# Mutating a minibinder against a DUF4240 domain-containing protein

The target is a DUF4240 domain-containing protein.

Target sequence: MWQLVEEAAAGAAGVEEQAKRLTELLTARTPEEVVEFARLFDEQLARANRWDLWAAAYVALGGCSDDGFDYFRSWLISLGRKAFEVALADPDALAGLGYDDEDFGDGEWLLHAAGHAYEQLTGQALPPTQTRPADTSGEPFDEDDWDGLVEQFPRLAARFDLS

Starting binder: DEERRRFRVRVIFEANRAYERAWLAANPEALARYEARGRRPLRPGLPPSSPSIRDQRAFLRRVKALLDAL

Backbone model:
Amino acid sequence: MWQLVEEAAAGAAGVEEQAKRLTELLTARTPEEVVEFARLFDEQLARANRWDLWAAAYVALGGCSDDGFDYFRSWLISLGRKAFEVALADPDALAGLGYDDEDFGDGEWLLHAAGHAYEQLTGQALPPTQTRPADTSGEPFDEDDWDGLVEQFPRLAARFDLS
Amino acid sequence: DEERRRFRVRVIFEANRAYERAWLAANPEALARYEARGRRPLRPGLPPSSPSIRDQRAFLRRVKALLDAL
């Protein structure tokens, strides 16, 4: 999984181009390899399904809906394995990574790359790889406590011009 | 100063919520697409559909520019 994500990132101008390249790389694989890629991708999305990461996205984006959080987690994966693990260890450390601010959280296209490749290979929709959504882990944040959110993520607040 | 920072933060978050509310009022089919996916909300609160992140950032960039001019 990570090898293809990182190969697609090499030479891509942004996350949208990376997603297009990932679809191309997956279309060169067997349908079974695409299904296994999607399963592994969903596992990383589940690992990032945490309230502290949602709060970090909320600060960086100025708000983050349920859909926005899905796209943000896909975007975290787009950064590659090392950056993904940094974010899981300390969400505020995202502020120190080398992505383009314009790309932050913009992972919608990448989220659908395996589905697009599978449909190209088989003419059919990608089978569901997850049995059901898991609950978000950790402690919910107070989305109305804007001062508290900025104080919790001071590096992200500074990078995204909230301080 | 801290008062200026708190005001800026409040305006940015409130502006973003107003943008999302207005977008949903103009795009009722977005909620229908979200519900048609069968996706269960992961937490209560925010609307289930939202504008593109790119458009939302462009809006907030203009809000921040106006705040900088004050």
């Amino acid at each position: 999984m990570w090898q293809l994500v990182e190969e697609a990132a090499a030479g891509a101008a942004g996350v949208e181009e990376q997603a297009k390249r990932l679809t191309e790389l997956l279309t060169a694989r067997t349908p079974e390899e695409v299904v296994e890629f999607a399963r592994l991708f969903d596992e990383q999305l589940a690992r990032a399904n945490r309230w502290d990461l949602w709060a970090a996205a909320y600060v960086a984006l100025g708000g983050c809906s349920d859909d926005g959080f899905d796209y943000f987690r896909s975007w975290l994966i787009s950064l590659g394995r090392k950056a993904f693990e940094v974010a899981l260890a300390d969400p505020d450390a995202l502020a120190g990574l080398g992505y383009d601010d314009e790309d932050f959280g913009d992972g919608e296209w990448l989220l659908h790359a395996a589905g697009h490749a599978y449909e190209q290979l088989t003419g059919q929709a990608l089978p569901p790889t997850q049995t059901r959504p898991a609950d978000t882990s950790g402690e919910p944040f107070d989305e109305d406590d804007w001062d508290g959110l900025v104080e919790q993520f001071p590096r992200l607040a500074a990078r995204f011009d909230l301080s | 100063d801290e008062e200026r920072r708190r005001f800026r933060v409040r305006v940015i978050f409130e502006a973003n919520r107003a943008y999302e509310r207005a977008w949903l009022a103009a795009n009722p089919e977005a909620l229908a697409r979200y519900e048609a996916r069968g996706r269960r909300p992961l937490r209560p609160g925010l609307p289930p559909s939202s504008p593109s992140i790119r458009d939302q950032r462009a809006f907030l960039r203009r809000v921040k520019a106006l705040l900088d001019a004050l």

Every structure and binding outcome here is a computer prediction, and none comes from a laboratory measurement.

## Trial 1: L42K

L42 sits in the binder's long loop and makes no consistent contact with the target. With lysine there, predicted binding is stronger, and this design becomes the incumbent.

K42 lies against the target's W51 and W54, with hydrogen bonds to T136 and, through backbone, D66. Binder Y34 and R43 also gain contacts. Lysine probably suits the spot because its hydrocarbon stem can cover aromatic rings while its charged tip complements acidic surroundings.

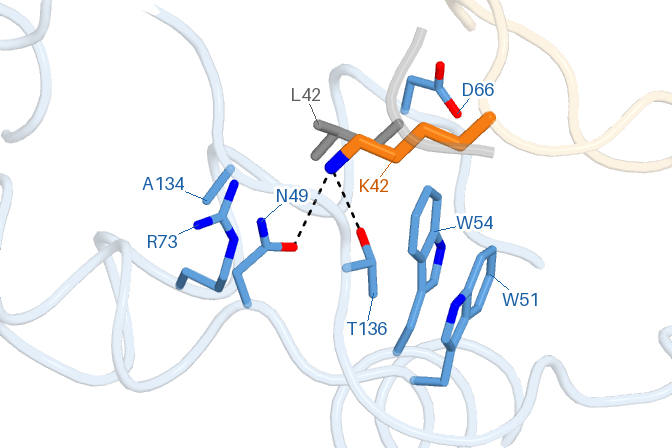
L42K near target W51, W54, D66 and T136, with the old side chain in gray, the new one in orange and target residues in blue. The close-ups each come from a single predicted structure, whose polar contacts are dashed; a bond that most other predictions lack is treated as absent in the text.

## Trial 2: R10H

R10, in the binder's first helix, rests against target W146. Histidine in its place is expected to hurt, so the incumbent stays.

H10 still touches W146, but the binder repositions, parting its K42 from target W51 and breaking its R39 salt bridges to D67 and D70. The local contact does not explain these distant losses.

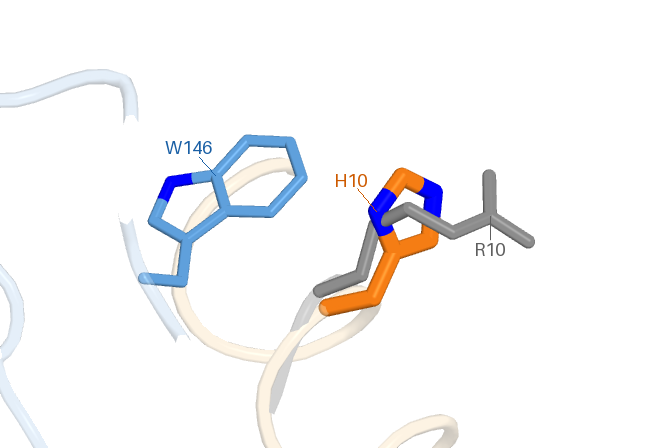
R10H beside target W146.

## Trial 3: L46R and R54N

Binder loop residue L46 nestles among the target's W51, W54, Y58, F141 and E143, while R54, in the third helix, forms a salt bridge with target D106. The calculation strongly disfavors this pair of mutations.

No reliable bound arrangement emerges. Putting a charge into an aromatic pocket is a plausible cause, but the loss of R54's charge may contribute too.

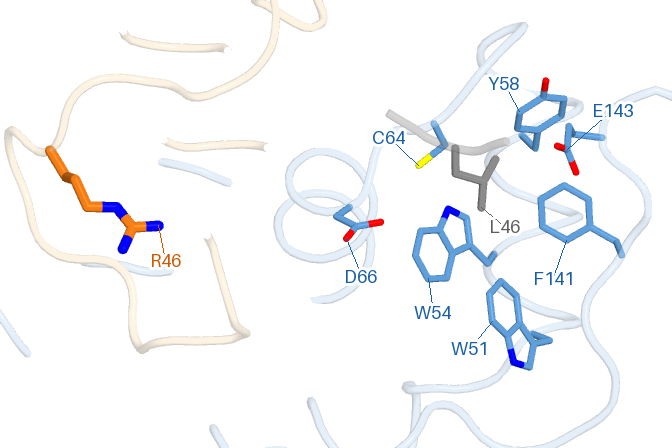
L46R laid onto the earlier design's pose, near target W51, W54, Y58 and F141.

## Trial 4: Y34K and R39W

Y34, in the binder's second helix, touches and hydrogen-bonds to target D66. R39, in the loop, makes salt bridges with target D67 and D70. Predicted binding is much stronger with both mutations, and they join L42K in the new incumbent.

K34 forms salt bridges with D66 and D67, and W39 leans on D66. Binder Q56 gains hydrogen bonds to the backbone of target L61 and G63, though binder R37 loses its bridge to D67. A positive charge may be better placed on the helix than on the loop, but neither mutation can be credited separately.

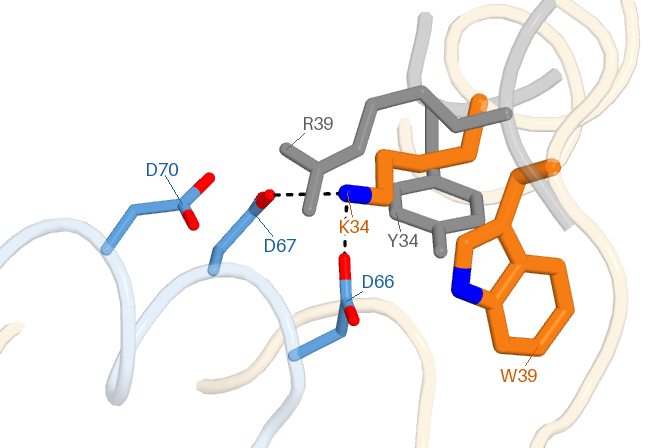
Y34K and R39W with target D66, D67 and D70.

## Trial 5: R43G and L60H

The binder's R43 lies against target W51 and pairs its charge with E143. L60, in the third helix, only grazes target L61 and G62. Together, the mutations are predicted to impair binding severely.

The calculation cannot place this variant with confidence. Glycine removes R43's side-chain contacts and may loosen the loop, while histidine could disturb the binder's own core. Either might be responsible.

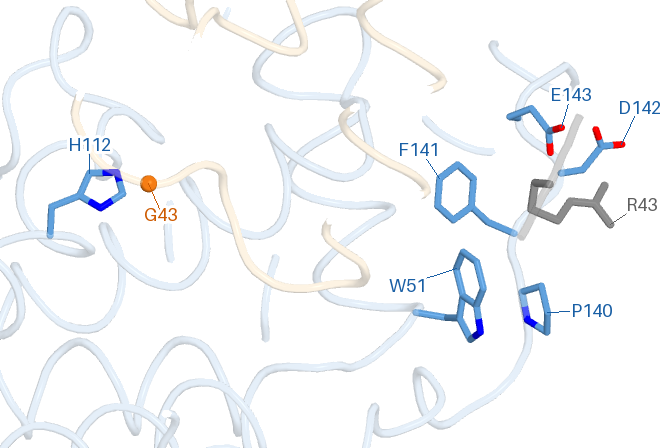
R43G laid onto the earlier design's pose, near target W51, F141 and E143.

## Trial 6: R61Y

R61 extends from the binder's third helix to form a salt bridge with target E102. Predicted binding is far weaker with tyrosine.

Y61 finds no lasting partner, and the binder moves, separating its K34 from target D66 and bringing its W39 to target Q130, T131 and R132. A neutral ring cannot replace the charge pair, which may help hold this helix in position.

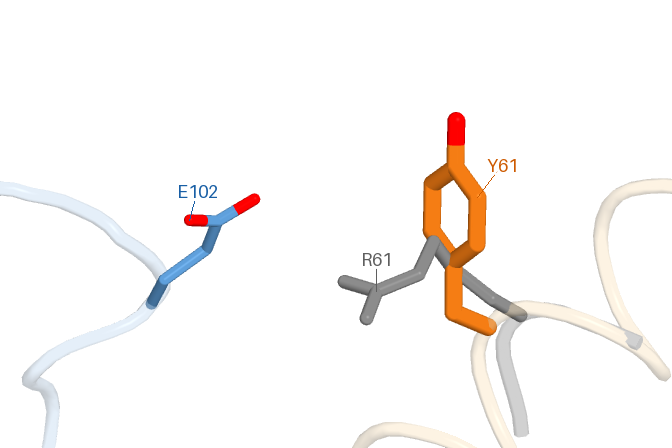
R61Y and target E102.

## Trial 7: F13S and P47D

F13, in the binder's first helix, fits among target Y58, V59, G62, W146 and L162. Loop residue P47 touches target S65 and shares a backbone hydrogen bond with D66. This combination is expected to hurt badly.

There is no trustworthy model of the complex. Serine would leave a hydrophobic pocket largely empty, and aspartate would bring negative charge close to D66, so both are suspects.

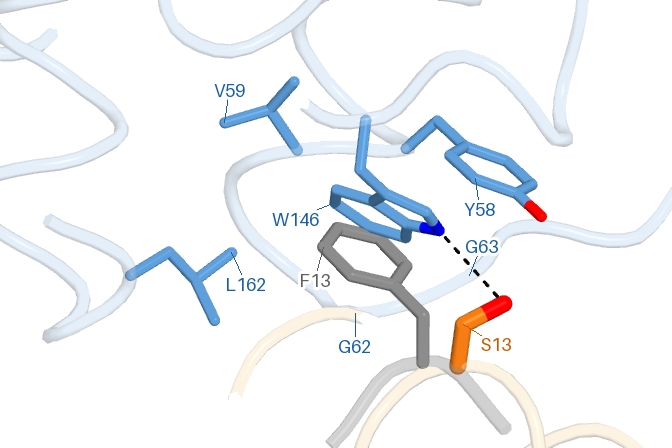
F13S among target Y58, V59, G62, W146 and L162.

## Trial 8: R43K and R54Q

In the incumbent, R43 contacts target W51 and bridges to E143, and R54 bridges to target D106. The double mutant is disfavored by the calculation.

K43 keeps both partners and adds target P140 and a hydrogen bond to the F141 backbone. Q54 loses hold of the target, and binder Q56 gives up its hydrogen bonds. The missing charge at 54 is the likelier cause, though it is not tested alone.

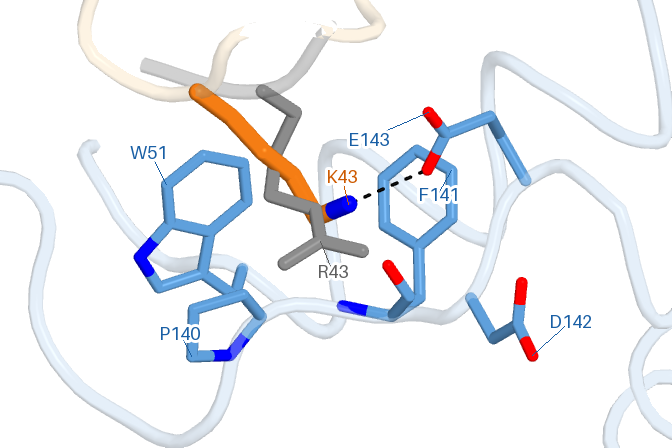
R43K near target W51, P140, F141 and E143.

## Trial 9: L46Q

The binder's L46 is cradled by target W51, W54, Y58 and F141. Swapping it for glutamine makes predicted binding much weaker.

Q46 has no stable contact with the target, and binder R17 also loses its hydrogen bond to Y58. The aromatic pocket appears to need a nonpolar side chain, a reading that also fits the arginine in trial 3.

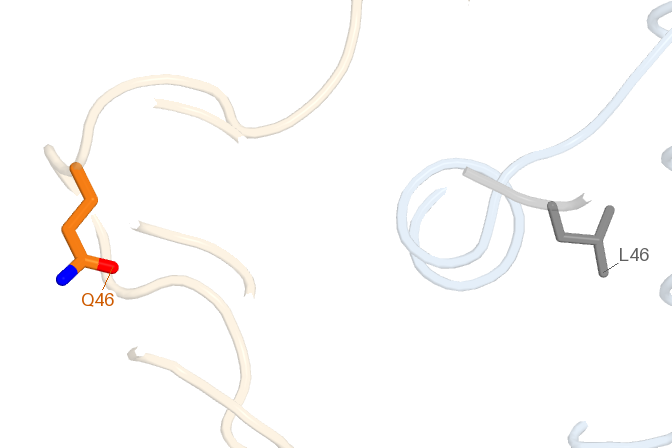
L46Q, with the old binder laid onto the new pose and no target residue close enough to draw.

## Trial 10: P48S

P48, in the binder's loop, makes a backbone-to-backbone hydrogen bond with target D67. Serine here is predicted to impair binding greatly.

S48 does not engage the target, and the binder settles differently, with its K34 no longer paired to D67. Proline restricts backbone rotation, so it probably holds the loop in the shape this hydrogen bond requires.

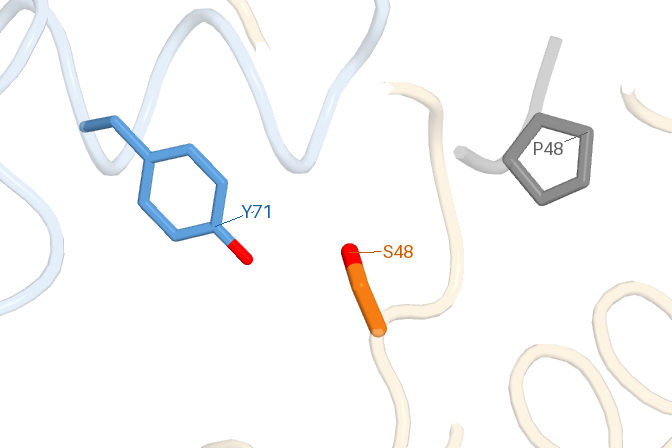
P48S near target Y71, with the old binder laid onto the new pose.

## Trial 11: P48I

Isoleucine now replaces the same proline, whose backbone bonds to target D67. The calculation disfavors it by a wide margin.

I48 merely brushes target E108, and binder K34 loses D66. Since neither a small polar residue nor a bulky nonpolar one substitutes, proline's backbone geometry is likely what matters.

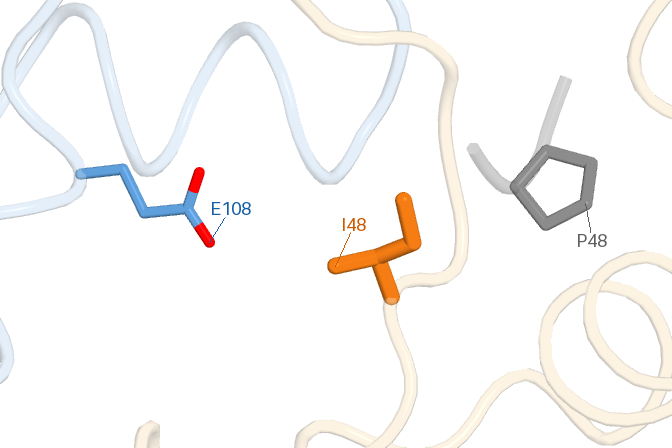
P48I near target E108, with the old binder laid onto the new pose.

## Trial 12: F13V

Binder F13 spans target Y58, V59, G62, W146 and L162. Changing it to valine is expected to hurt considerably.

V13 reaches only W146. The binder slips, and its neighboring V9, R10 and E14 lose contacts as well. Valine is hydrophobic but seems too small to fill the pocket, a shortcoming it shares with serine.

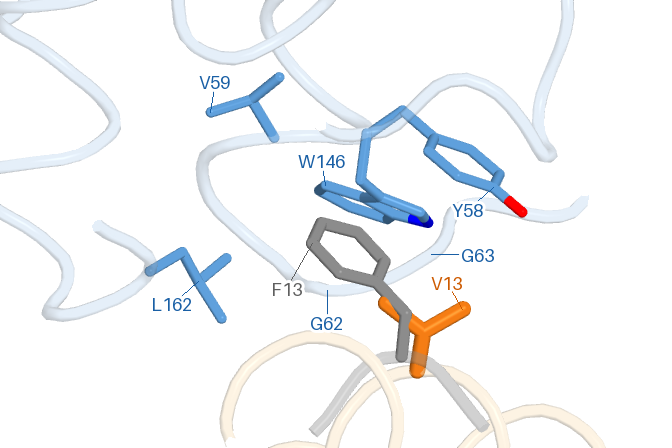
F13V among target Y58, V59, G62, W146 and L162.

## Trial 13: E14M

E14, in the binder's first helix, sits against target W146. With methionine, predicted binding is far weaker.

M14 still touches W146, yet binder F13 loses target V59, and binder K34 pulls away from D66 and D67. Methionine would ordinarily suit a tryptophan neighbor, and the contacts at this position offer no explanation.

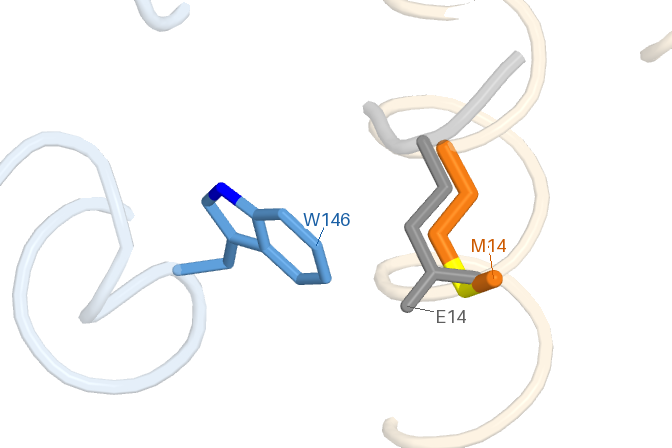
E14M beside target W146.

## Trial 14: P44Y and R57K

Binder loop residue P44 has only glancing contact with target E143. R57, in the third helix, lies along target E102 and hydrogen-bonds to the backbone of E102 and F104. The pair is predicted to impair binding substantially.

K57 preserves those hydrogen bonds, while Y44 meets target H112 and H116, and binder K34 loses D66. A loop reshaped by the loss of proline is a reasonable guess, though the mutations are not separated.

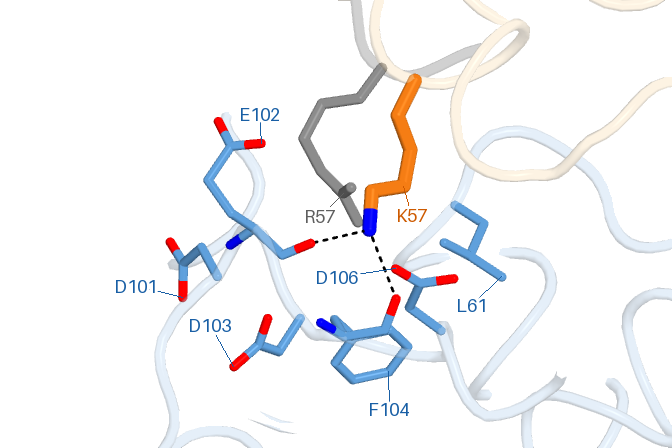
R57K near target D101, E102 and F104.

## Trial 15: R57D

This mutation reverses the charge of binder R57, which bonds to the backbone of target E102 and F104. Predicted binding is essentially unchanged, and the incumbent is kept.

D57 hardly reaches E102, and binder Q56 loses its hydrogen bonds, but binder R54 gains a salt bridge with target D103 that may compensate. R57's contacts look dispensable, which points further toward P44Y in the previous trial.

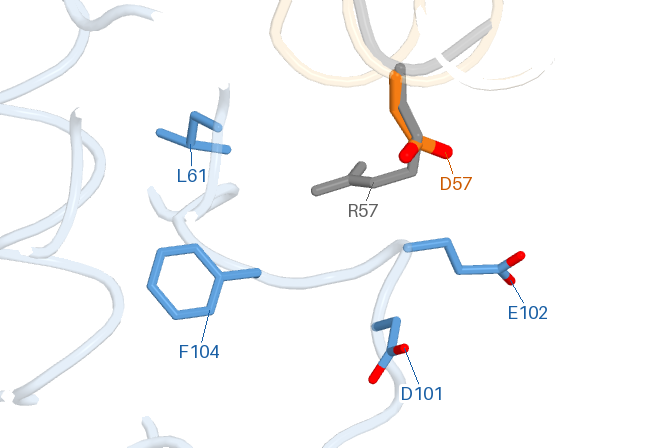
R57D near target D101, E102 and F104.

## Trial 16: S49G and S50P

These binder loop serines form hydrogen bonds, S49 with target D67 and S50 with target S65. The two mutations are strongly disfavored by the calculation.

G49 only skims S65 and D67, and P50 has no persistent contact. Removing the hydroxyl groups and changing backbone flexibility probably unseats this stretch, though each mutation's share is unknown.

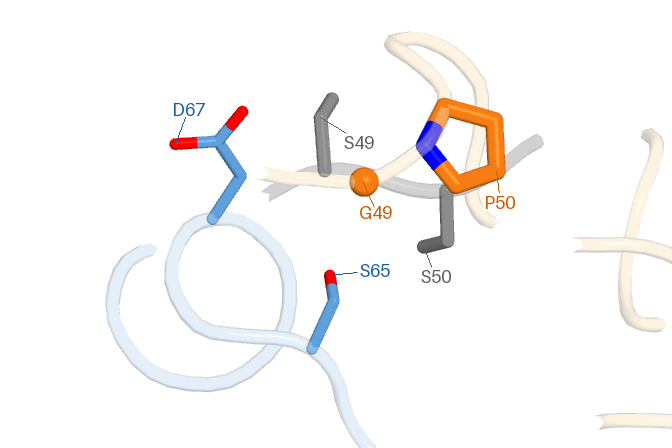
S49G and S50P with target S65 and D67.

## Trial 17: E14D

Aspartate shortens binder E14, which touches target W146, while keeping its charge. It is expected to hurt a great deal.

D14 retains that contact, but binder F13 loses target V59 and binder Q56 loses its bond to L61. Taken with methionine, this suggests that glutamate's length and charge both matter, possibly within the binder itself. The contacts do not show how.

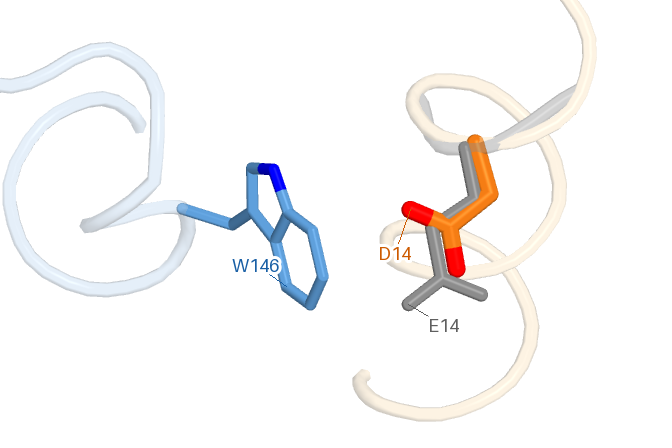
E14D beside target W146.

## Trial 18: R17K and S49N

From the binder's first helix, R17 hydrogen-bonds to target Y58 and the E143 backbone and forms a salt bridge with D144. Binder S49 hydrogen-bonds to target D67. Predicted binding is much weaker after both changes.

K17 keeps only the salt bridge, N49 bonds to D67 through backbone, and the binder changes position. Lysine may be unable to reproduce arginine's branched hydrogen bonding, but S49N could also be responsible.

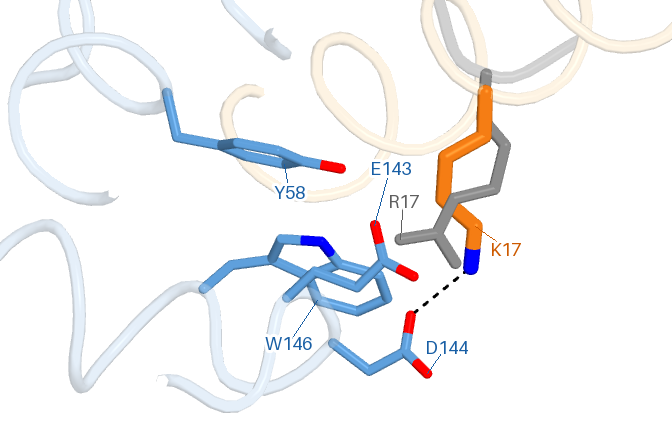
R17K near target Y58, E143, D144 and W146.

## The best design

The best design comes from trial 4 and carries Y34K, R39W and L42K. Its predicted binding is much stronger than the starting binder's, and its interface is modelled with confidence.

Final sequence: DEERRRFRVRVIFEANRAYERAWLAANPEALARKEARGWRPKRPGLPPSSPSIRDQRAFLRRVKALLDAL

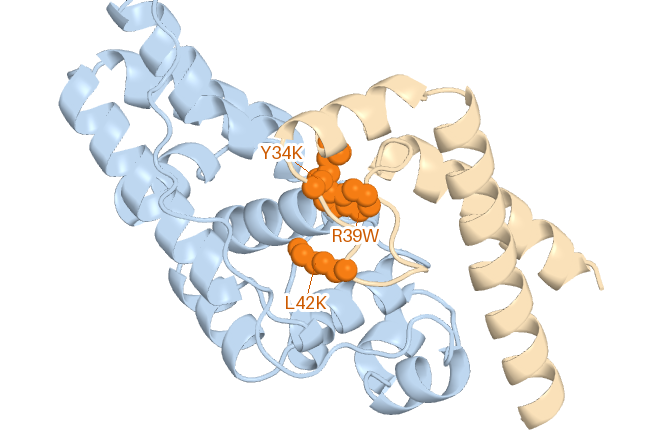
The whole final complex, with the target in pale blue, the binder in pale orange and side chains that differ from the start as orange spheres.

## What this target wants from a binder

The predictions favor filling the target's hydrophobic pockets. A large aromatic at binder position 13 suits the one around Y58, V59, W146 and L162, and a nonpolar leucine at 46 suits the one formed by W51, W54, Y58 and F141. Avoid shrinking the first or making the second polar.

Around these anchors, the calculation favors well-placed positive side chains. Binder K42 lies across target W51 and W54 to reach D66, and R61 pairs with E102. Binder K34 with W39 is favored as a pair beside target D66 and D67. Arginines at 17, 43 and 54 also look useful, though they were changed only alongside other mutations. Not every charge counts, since position 57 tolerates reversal.

Finally, the predictions favor preserving the loop that follows target S65 to D67, especially binder P48 and, less certainly, P44, P47, S49 and S50. They also favor leaving binder R10 and E14 alone beside target W146, where replacements keep the contact yet weaken predicted binding.